# A nanobody against a putative viral primase

The binder covers a surface made mostly of strands, with aromatic, aliphatic and polar side chains, on a putative primase from a viral metagenome. Nothing here is measured: all structures and changes in binding are predictions.

Target: MTIMSDYKSIEVQERLAGRYDLRLISRNKNEVLYKCKCPFHKADNGALTLAVMFISDFVHCYQCNYTSDLDTFFERVTAILYSKQTKGAKP

Starting nanobody: QVQLQESGGGLVQAGGSLRLSCAASGRTSNISVMGWFRQAPGKEREFVAAIDAGGDNTYDADSVKGRFAISRDNAKNTVYLQMNSLKPEDTAVYYCAALTVERGDDDDIPELYWGQGTQVTVSS

Predicted structure:
Amino acid sequence: MTIMSDYKSIEVQERLAGRYDLRLISRNKNEVLYKCKCPFHKADNGALTLAVMFISDFVHCYQCNYTSDLDTFFERVTAILYSKQTKGAKP
Amino acid sequence: QVQLQESGGGLVQAGGSLRLSCAASGRTSNISVMGWFRQAPGKEREFVAAIDAGGDNTYDADSVKGRFAISRDNAKNTVYLQMNSLKPEDTAVYYCAALTVERGDDDDIPELYWGQGTQVTVSS
């Protein structure tokens, strides 16, 4: 399955931000920077530690050092969320 | 509050090697990750490689995996990009970037800084 995203589209950015609860930090011609709760570790008090850079195609958690491109990030975060939904329905 | 200075670019034959350097100055203690991006003529800027502040974790784009290596000298606040087995398609302006994080009372604030870029040209 090919993951197709136009990460430079503001509409796509806003849709992903709503879906994955990303908060906008800054937007200019050089970068669109969001942050969110990192799904790969448990931060104190649910702090938002993962930076998402839509123009640079770059994701980095400044607490656990997770680093990837956007396709990899969104693929992995989706898999984690589906796994939690199925496990939360049972034990 | 961070300034980045790239160096080491130039003209090189296909199959050759270059080492790029990026020296950081200013408030460097807040840098969480540094990396390299590149932009070829007519193309969008793309990620090349990144290294965290401790130097323990590196990440490479698939297009350069096995050919480029990023490293860091924390004593000099400098990151390096060793580029081996260069191809004409590696021709681009290479930019250094640093992500800083300023700790606040109830929120940490990330900010991204860029260097001026250094030209790498690979001739066939």

Numbering runs sequentially along each chain rather than by an antibody scheme. All substitutions are in the binder, and each mutant is built from and compared with the incumbent, the best design so far.

## CDR3 and CDR1 over the strands

If L99F, in CDR3, is adopted, is it worth keeping?

Prediction: Yes, binding improves. Binder L99 lies against target M53 and H60, while F99 also reaches A51, F58 and Y62. The broad ring probably fills this largely hydrophobic patch better, although binder P110 loses touch with Y62. This mutant becomes the incumbent.

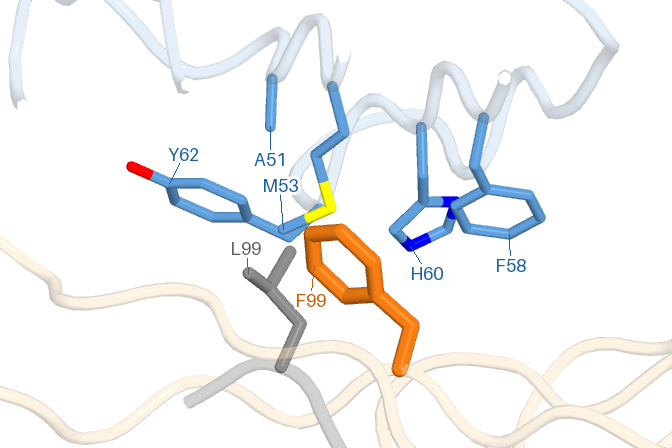
L99F beside target A51, M53, F58, H60 and Y62, with the old side chain gray, the new one orange and target residues blue. The close-ups each come from a single predicted structure, whose polar contacts are dashed; the text counts only contacts that most of the models share.

Is a mutant with S32Y in CDR1 and F99L preferred over the incumbent?

Prediction: No, the incumbent binds far better. No reliable complex emerges for the mutant. It gives up the F99 ring and the serine that hydrogen-bonds to target H60, and either could matter.

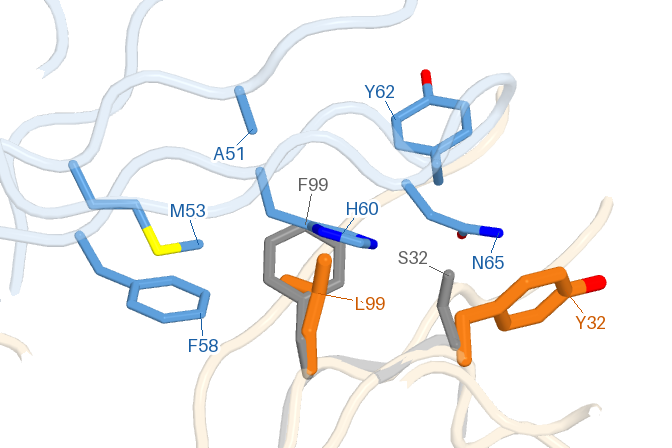
F99L and S32Y on the incumbent's pose, near target A51, M53, F58, H60, Y62 and N65.

## CDR2 and the flanks of CDR3

Does combining Y59F in CDR2 with E102D and R103Y in CDR3 weaken binding?

Prediction: No, it binds better. Binder 59 gives up its hydrogen bond to the backbone of target N65, but its ring now lies along N65, Y66 and T67. Binder Y103 rests on target Y62, whereas the arginine has no lasting partner, and binder D108 gains a hydrogen bond to Y62. Position 102 makes no stable contact either way. The added aromatic packing may explain the gain, and all three substitutions carry forward.

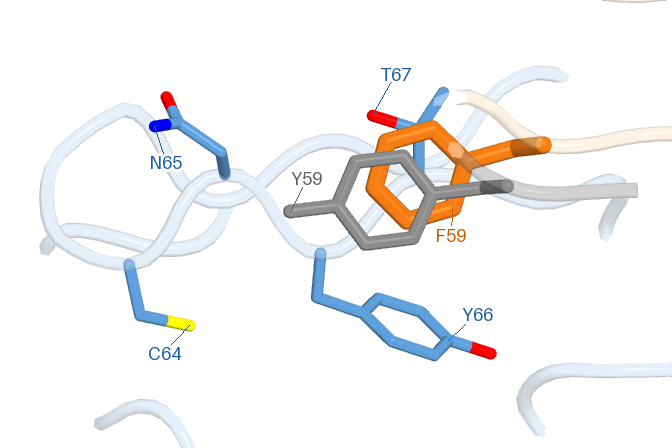
Y59F beside target C64, N65, Y66 and T67.

Are S32T, N57R and L112E worth keeping together?

Prediction: No, binding declines sharply, and the mutant cannot be placed with confidence. Binder L112, in CDR3, normally rests on target M53 and F58, unpromising neighbors for a charged glutamate. The mutant also alters the partner of target H60 and puts arginine where N57 grazes target N65, so the cause remains open.

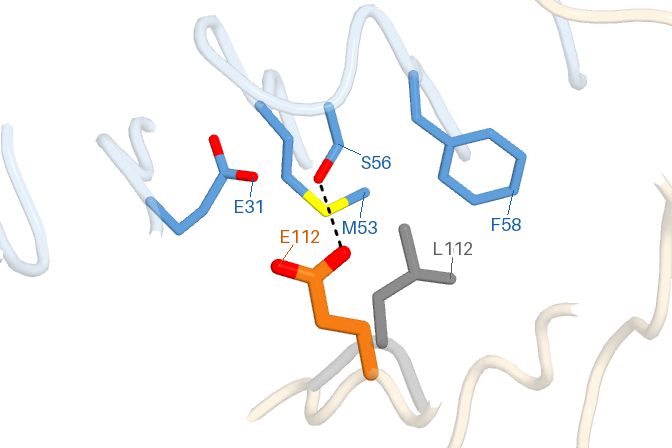
L112E near target E31, M53, S56 and F58.

Is the F59L and F99Y mutant the better choice for engaging the target?

Prediction: No, the incumbent is far ahead, and the mutant has no dependable pose. Leucine removes the ring along target N65 to T67, while tyrosine brings a hydroxyl to the patch around target M53 and F58. Either could be costly.

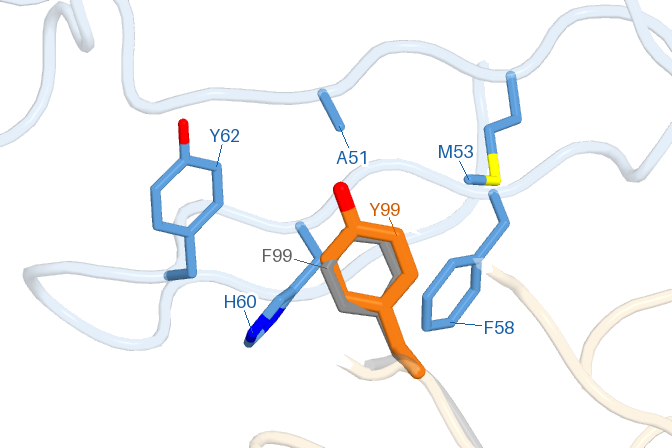
F99Y on the incumbent's pose, among target A51, M53, F58, H60 and Y62.

Does F59L paired with E111M, in CDR3, bind less well?

Prediction: Yes, much less well. Binder L59 touches target T67 and S68 but leaves N65 and Y66. Binder D52 also loses its hold on target N65, and F99 loses F58. Position 111 goes from brushing target M53 to no lasting contact, so the missing ring seems the likelier cause.

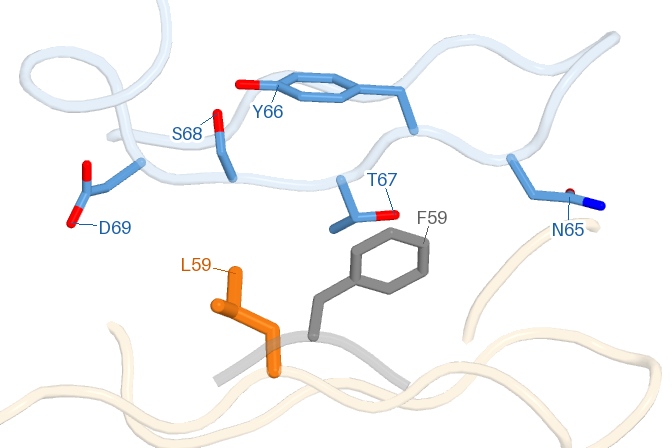
F59L beside target N65, Y66, T67, S68 and D69.

Is it worth adopting F99R with L112F?

Prediction: No, binding falls steeply, with no trustworthy pose. Both original binder residues pack against target M53 and F58. A charge may be hard to bury there, and a larger group at 112 may crowd the site.

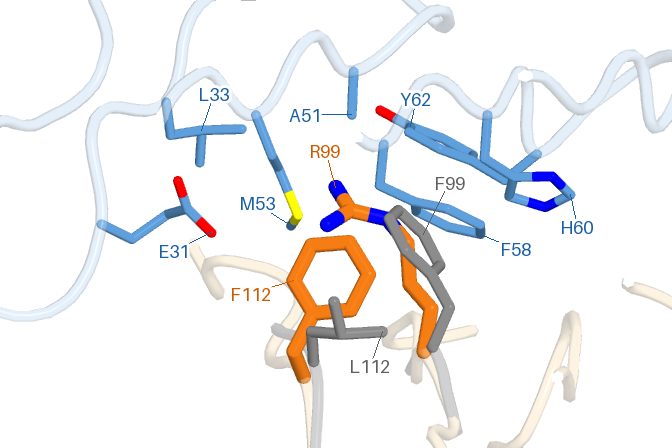
F99R and L112F on the incumbent's pose, near target E31, L33, A51, M53, F58, H60 and Y62.

## CDR1 and the far end of CDR3

Is S32I with P110V preferred over the incumbent?

Prediction: No, the incumbent binds far better. Binder I32 leans on target Y62 in place of the hydrogen bond to H60. Position 110 keeps target L33 and trades K35 and A51 for M53 and Y62. Binder V33 and F47 lose target F58, and D52 stops packing on N65. This mutant alone cannot apportion the loss.

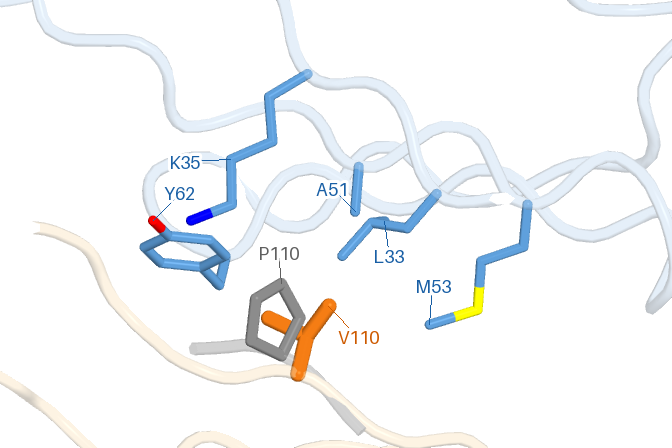
P110V beside target L33, K35, A51, M53 and Y62.

Does S32I on its own bind less well?

Prediction: Yes, much less well. Isoleucine again touches target Y62 but cannot hydrogen-bond to H60. Binder V33 loses target F58, and F59 loses Y66. Since S32I suffices for a large loss, the previous mutant says little about P110V.

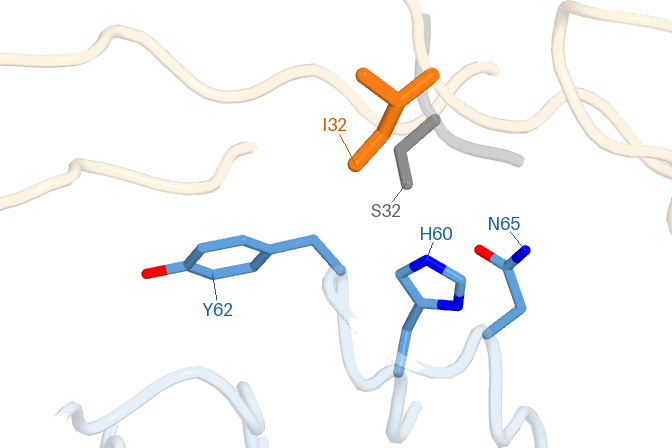
S32I near target H60, Y62 and N65.

Are F99L, P110D and E111W worth keeping as a set?

Prediction: No, binding drops greatly. The binder shifts: L99 misses target A51 and Y62, while D110 abandons L33, K35 and A51. Binder W111 and A50 reach target F58 and F59 gains S68 and D69, but F37 loses F58 and D52 loses N65. The new contacts apparently cannot replace the original fit.

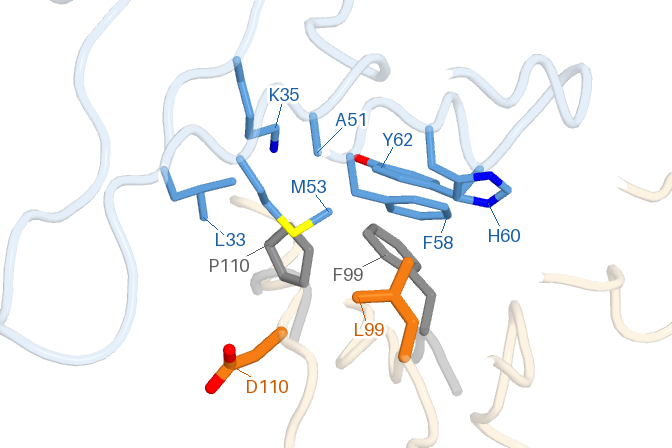
F99L and P110D near target L33, K35, A51, M53, F58, H60 and Y62.

Is V33A in CDR1 with V101Y in CDR3 preferable?

Prediction: No, the incumbent binds better. The shorter A33 keeps target H60 but no longer reaches F58. Binder Y101 contacts target Y62, as valine does, and may crowd it, since F99 loses its packing there and D108 its hydrogen bond. Binder D107 also loses a salt bridge to target K35, while I109 gains I25.

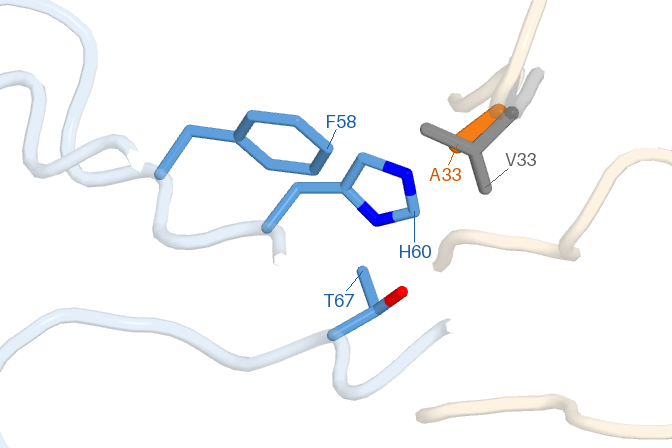
V33A beside target F58, H60 and T67.

## CDR3 around target Y62

Does the Y103F and P110V mutant bind less well?

Prediction: No, it binds better. Binder F103 keeps the ring contact with target Y62, suggesting that the hydroxyl is dispensable. Binder V110 retains target L33 and K35 and exchanges A51 for Y62. A compact hydrophobic group plausibly suits this spot, though neither substitution earns separate credit. Both enter the incumbent.

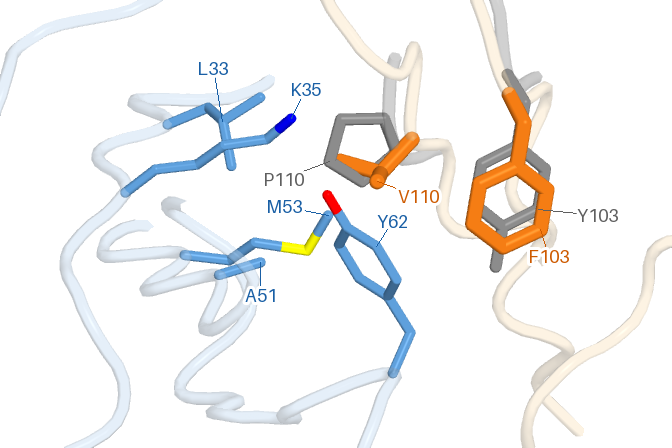
P110V and Y103F near target L33, K35, A51, M53 and Y62.

Is it worth adopting V101Q, F103M and L112W?

Prediction: No, binding declines greatly, and the placement becomes uncertain. Two binder residues resting on target Y62 turn into flexible chains, and a bulky indole replaces the leucine against target M53 and F58. Any of these could disturb the fit.

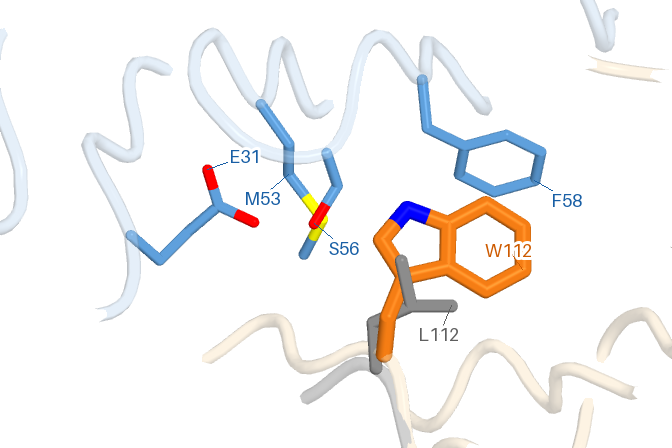
L112W on the incumbent's pose, near target E31, M53, S56 and F58.

Is a mutant with A50H in CDR2, V101I and V110L preferred?

Prediction: No, the incumbent binds far better. Binder I101 and L110 keep the same partners, and H50 presses on target T67, which alanine only grazes. Yet binder F47 loses target F58, and F59 loses N65 and Y66. The added bulk may push these neighbors away.

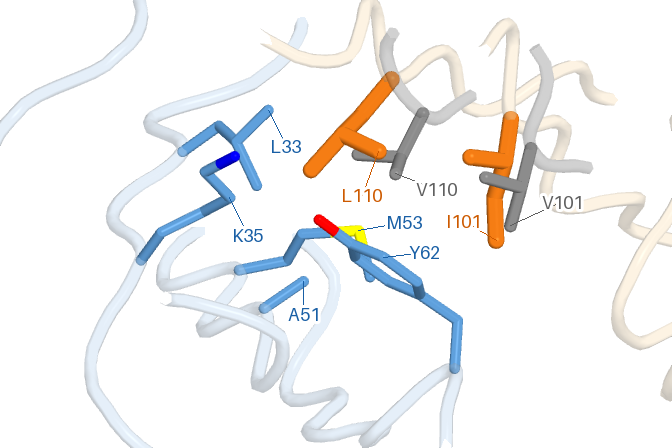
V110L and V101I near target L33, K35, A51, M53 and Y62.

Does V110W bind less well than the incumbent?

Prediction: Yes, much less well. Tryptophan keeps valine's partners and adds target T49, L50 and A51. However, binder D108 loses its backbone hydrogen bond to target K35, F99 loses Y62, and F59 loses N65. The large ring seems to gain its contacts at the expense of others.

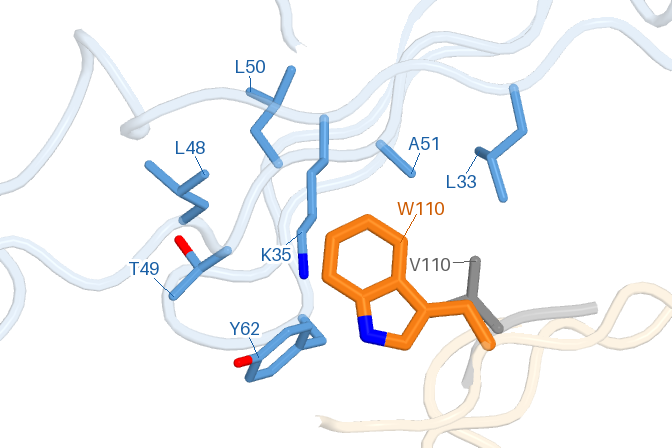
V110W among target L33, K35, L48, T49, L50, A51 and Y62.

## The edges near target F58 and H60

If L112Y is adopted, is it worth keeping?

Prediction: No, binding declines sharply. Tyrosine retains target M53 and F58 and adds S56, but binder F59 loses target Y66 and V110 loses K35. A ring may be too large here, consistent with the F112 and W112 mutants.

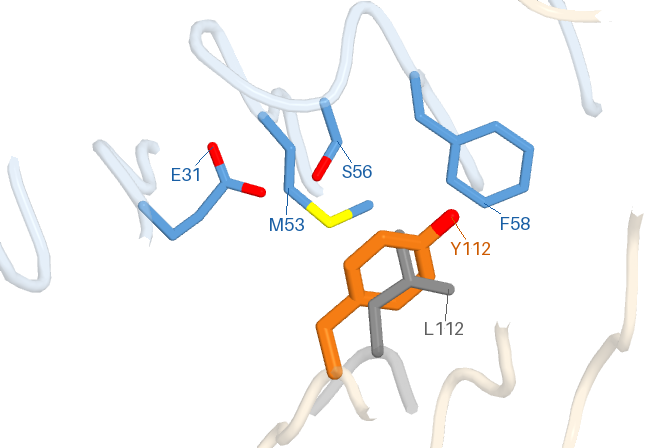
L112Y beside target E31, M53, S56 and F58.

Is S32Q preferred over the incumbent?

Prediction: No, the incumbent binds better. Glutamine only skims target H60, where serine forms a hydrogen bond. Binder D52 also loses target N65, and F59 loses Y66. Polarity alone seems insufficient without serine's short reach.

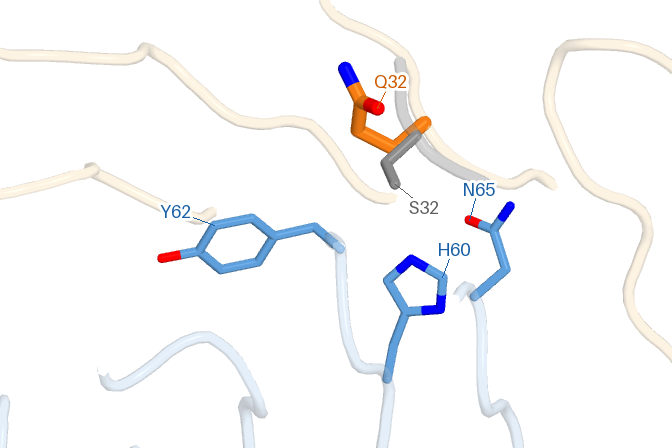
S32Q near target H60, Y62 and N65.

## The whole interface

The best design is the incumbent established by Y103F and P110V. Relative to the start it carries Y59F, L99F, E102D, R103F and P110V, and it is predicted to bind far better, with a confidently modelled interface.

Final nanobody: QVQLQESGGGLVQAGGSLRLSCAASGRTSNISVMGWFRQAPGKEREFVAAIDAGGDNTFDADSVKGRFAISRDNAKNTVYLQMNSLKPEDTAVYYCAAFTVDFGDDDDIVELYWGQGTQVTVSS

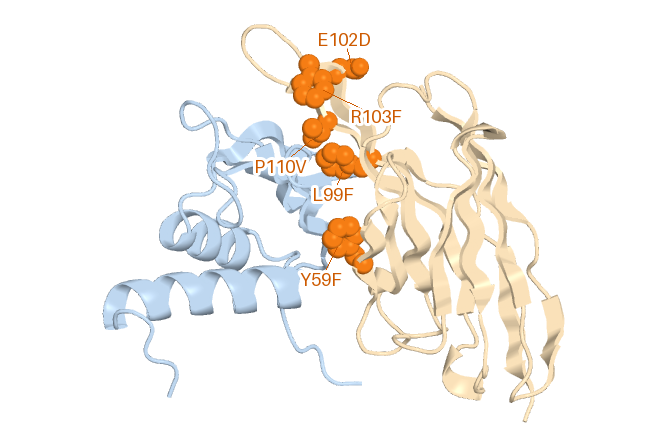
The final complex, with the target pale blue, the binder pale orange and side chains that differ from the start as orange spheres.

The predictions favor phenylalanine at binder 99, spanning target A51, M53, F58, H60 and Y62. Binder V33, F37, F47 and L112 complete the hydrophobic cover of F58. Around target Y62, they favor valines at 101 and 110 and a ring at 103, with phenylalanine also at 59 along target N65 to T67. These latter preferences rest largely on combined substitutions.

The modelled polar anchors to retain are binder S32 to target H60, D52 to N65, D108 to K35 and Y62, and E44 to K8. The predictions argue against replacing S32 or putting large rings at 110 or 112 and, less directly, against charges at 99, 110 or 112. They favor added packing that leaves these anchors in place.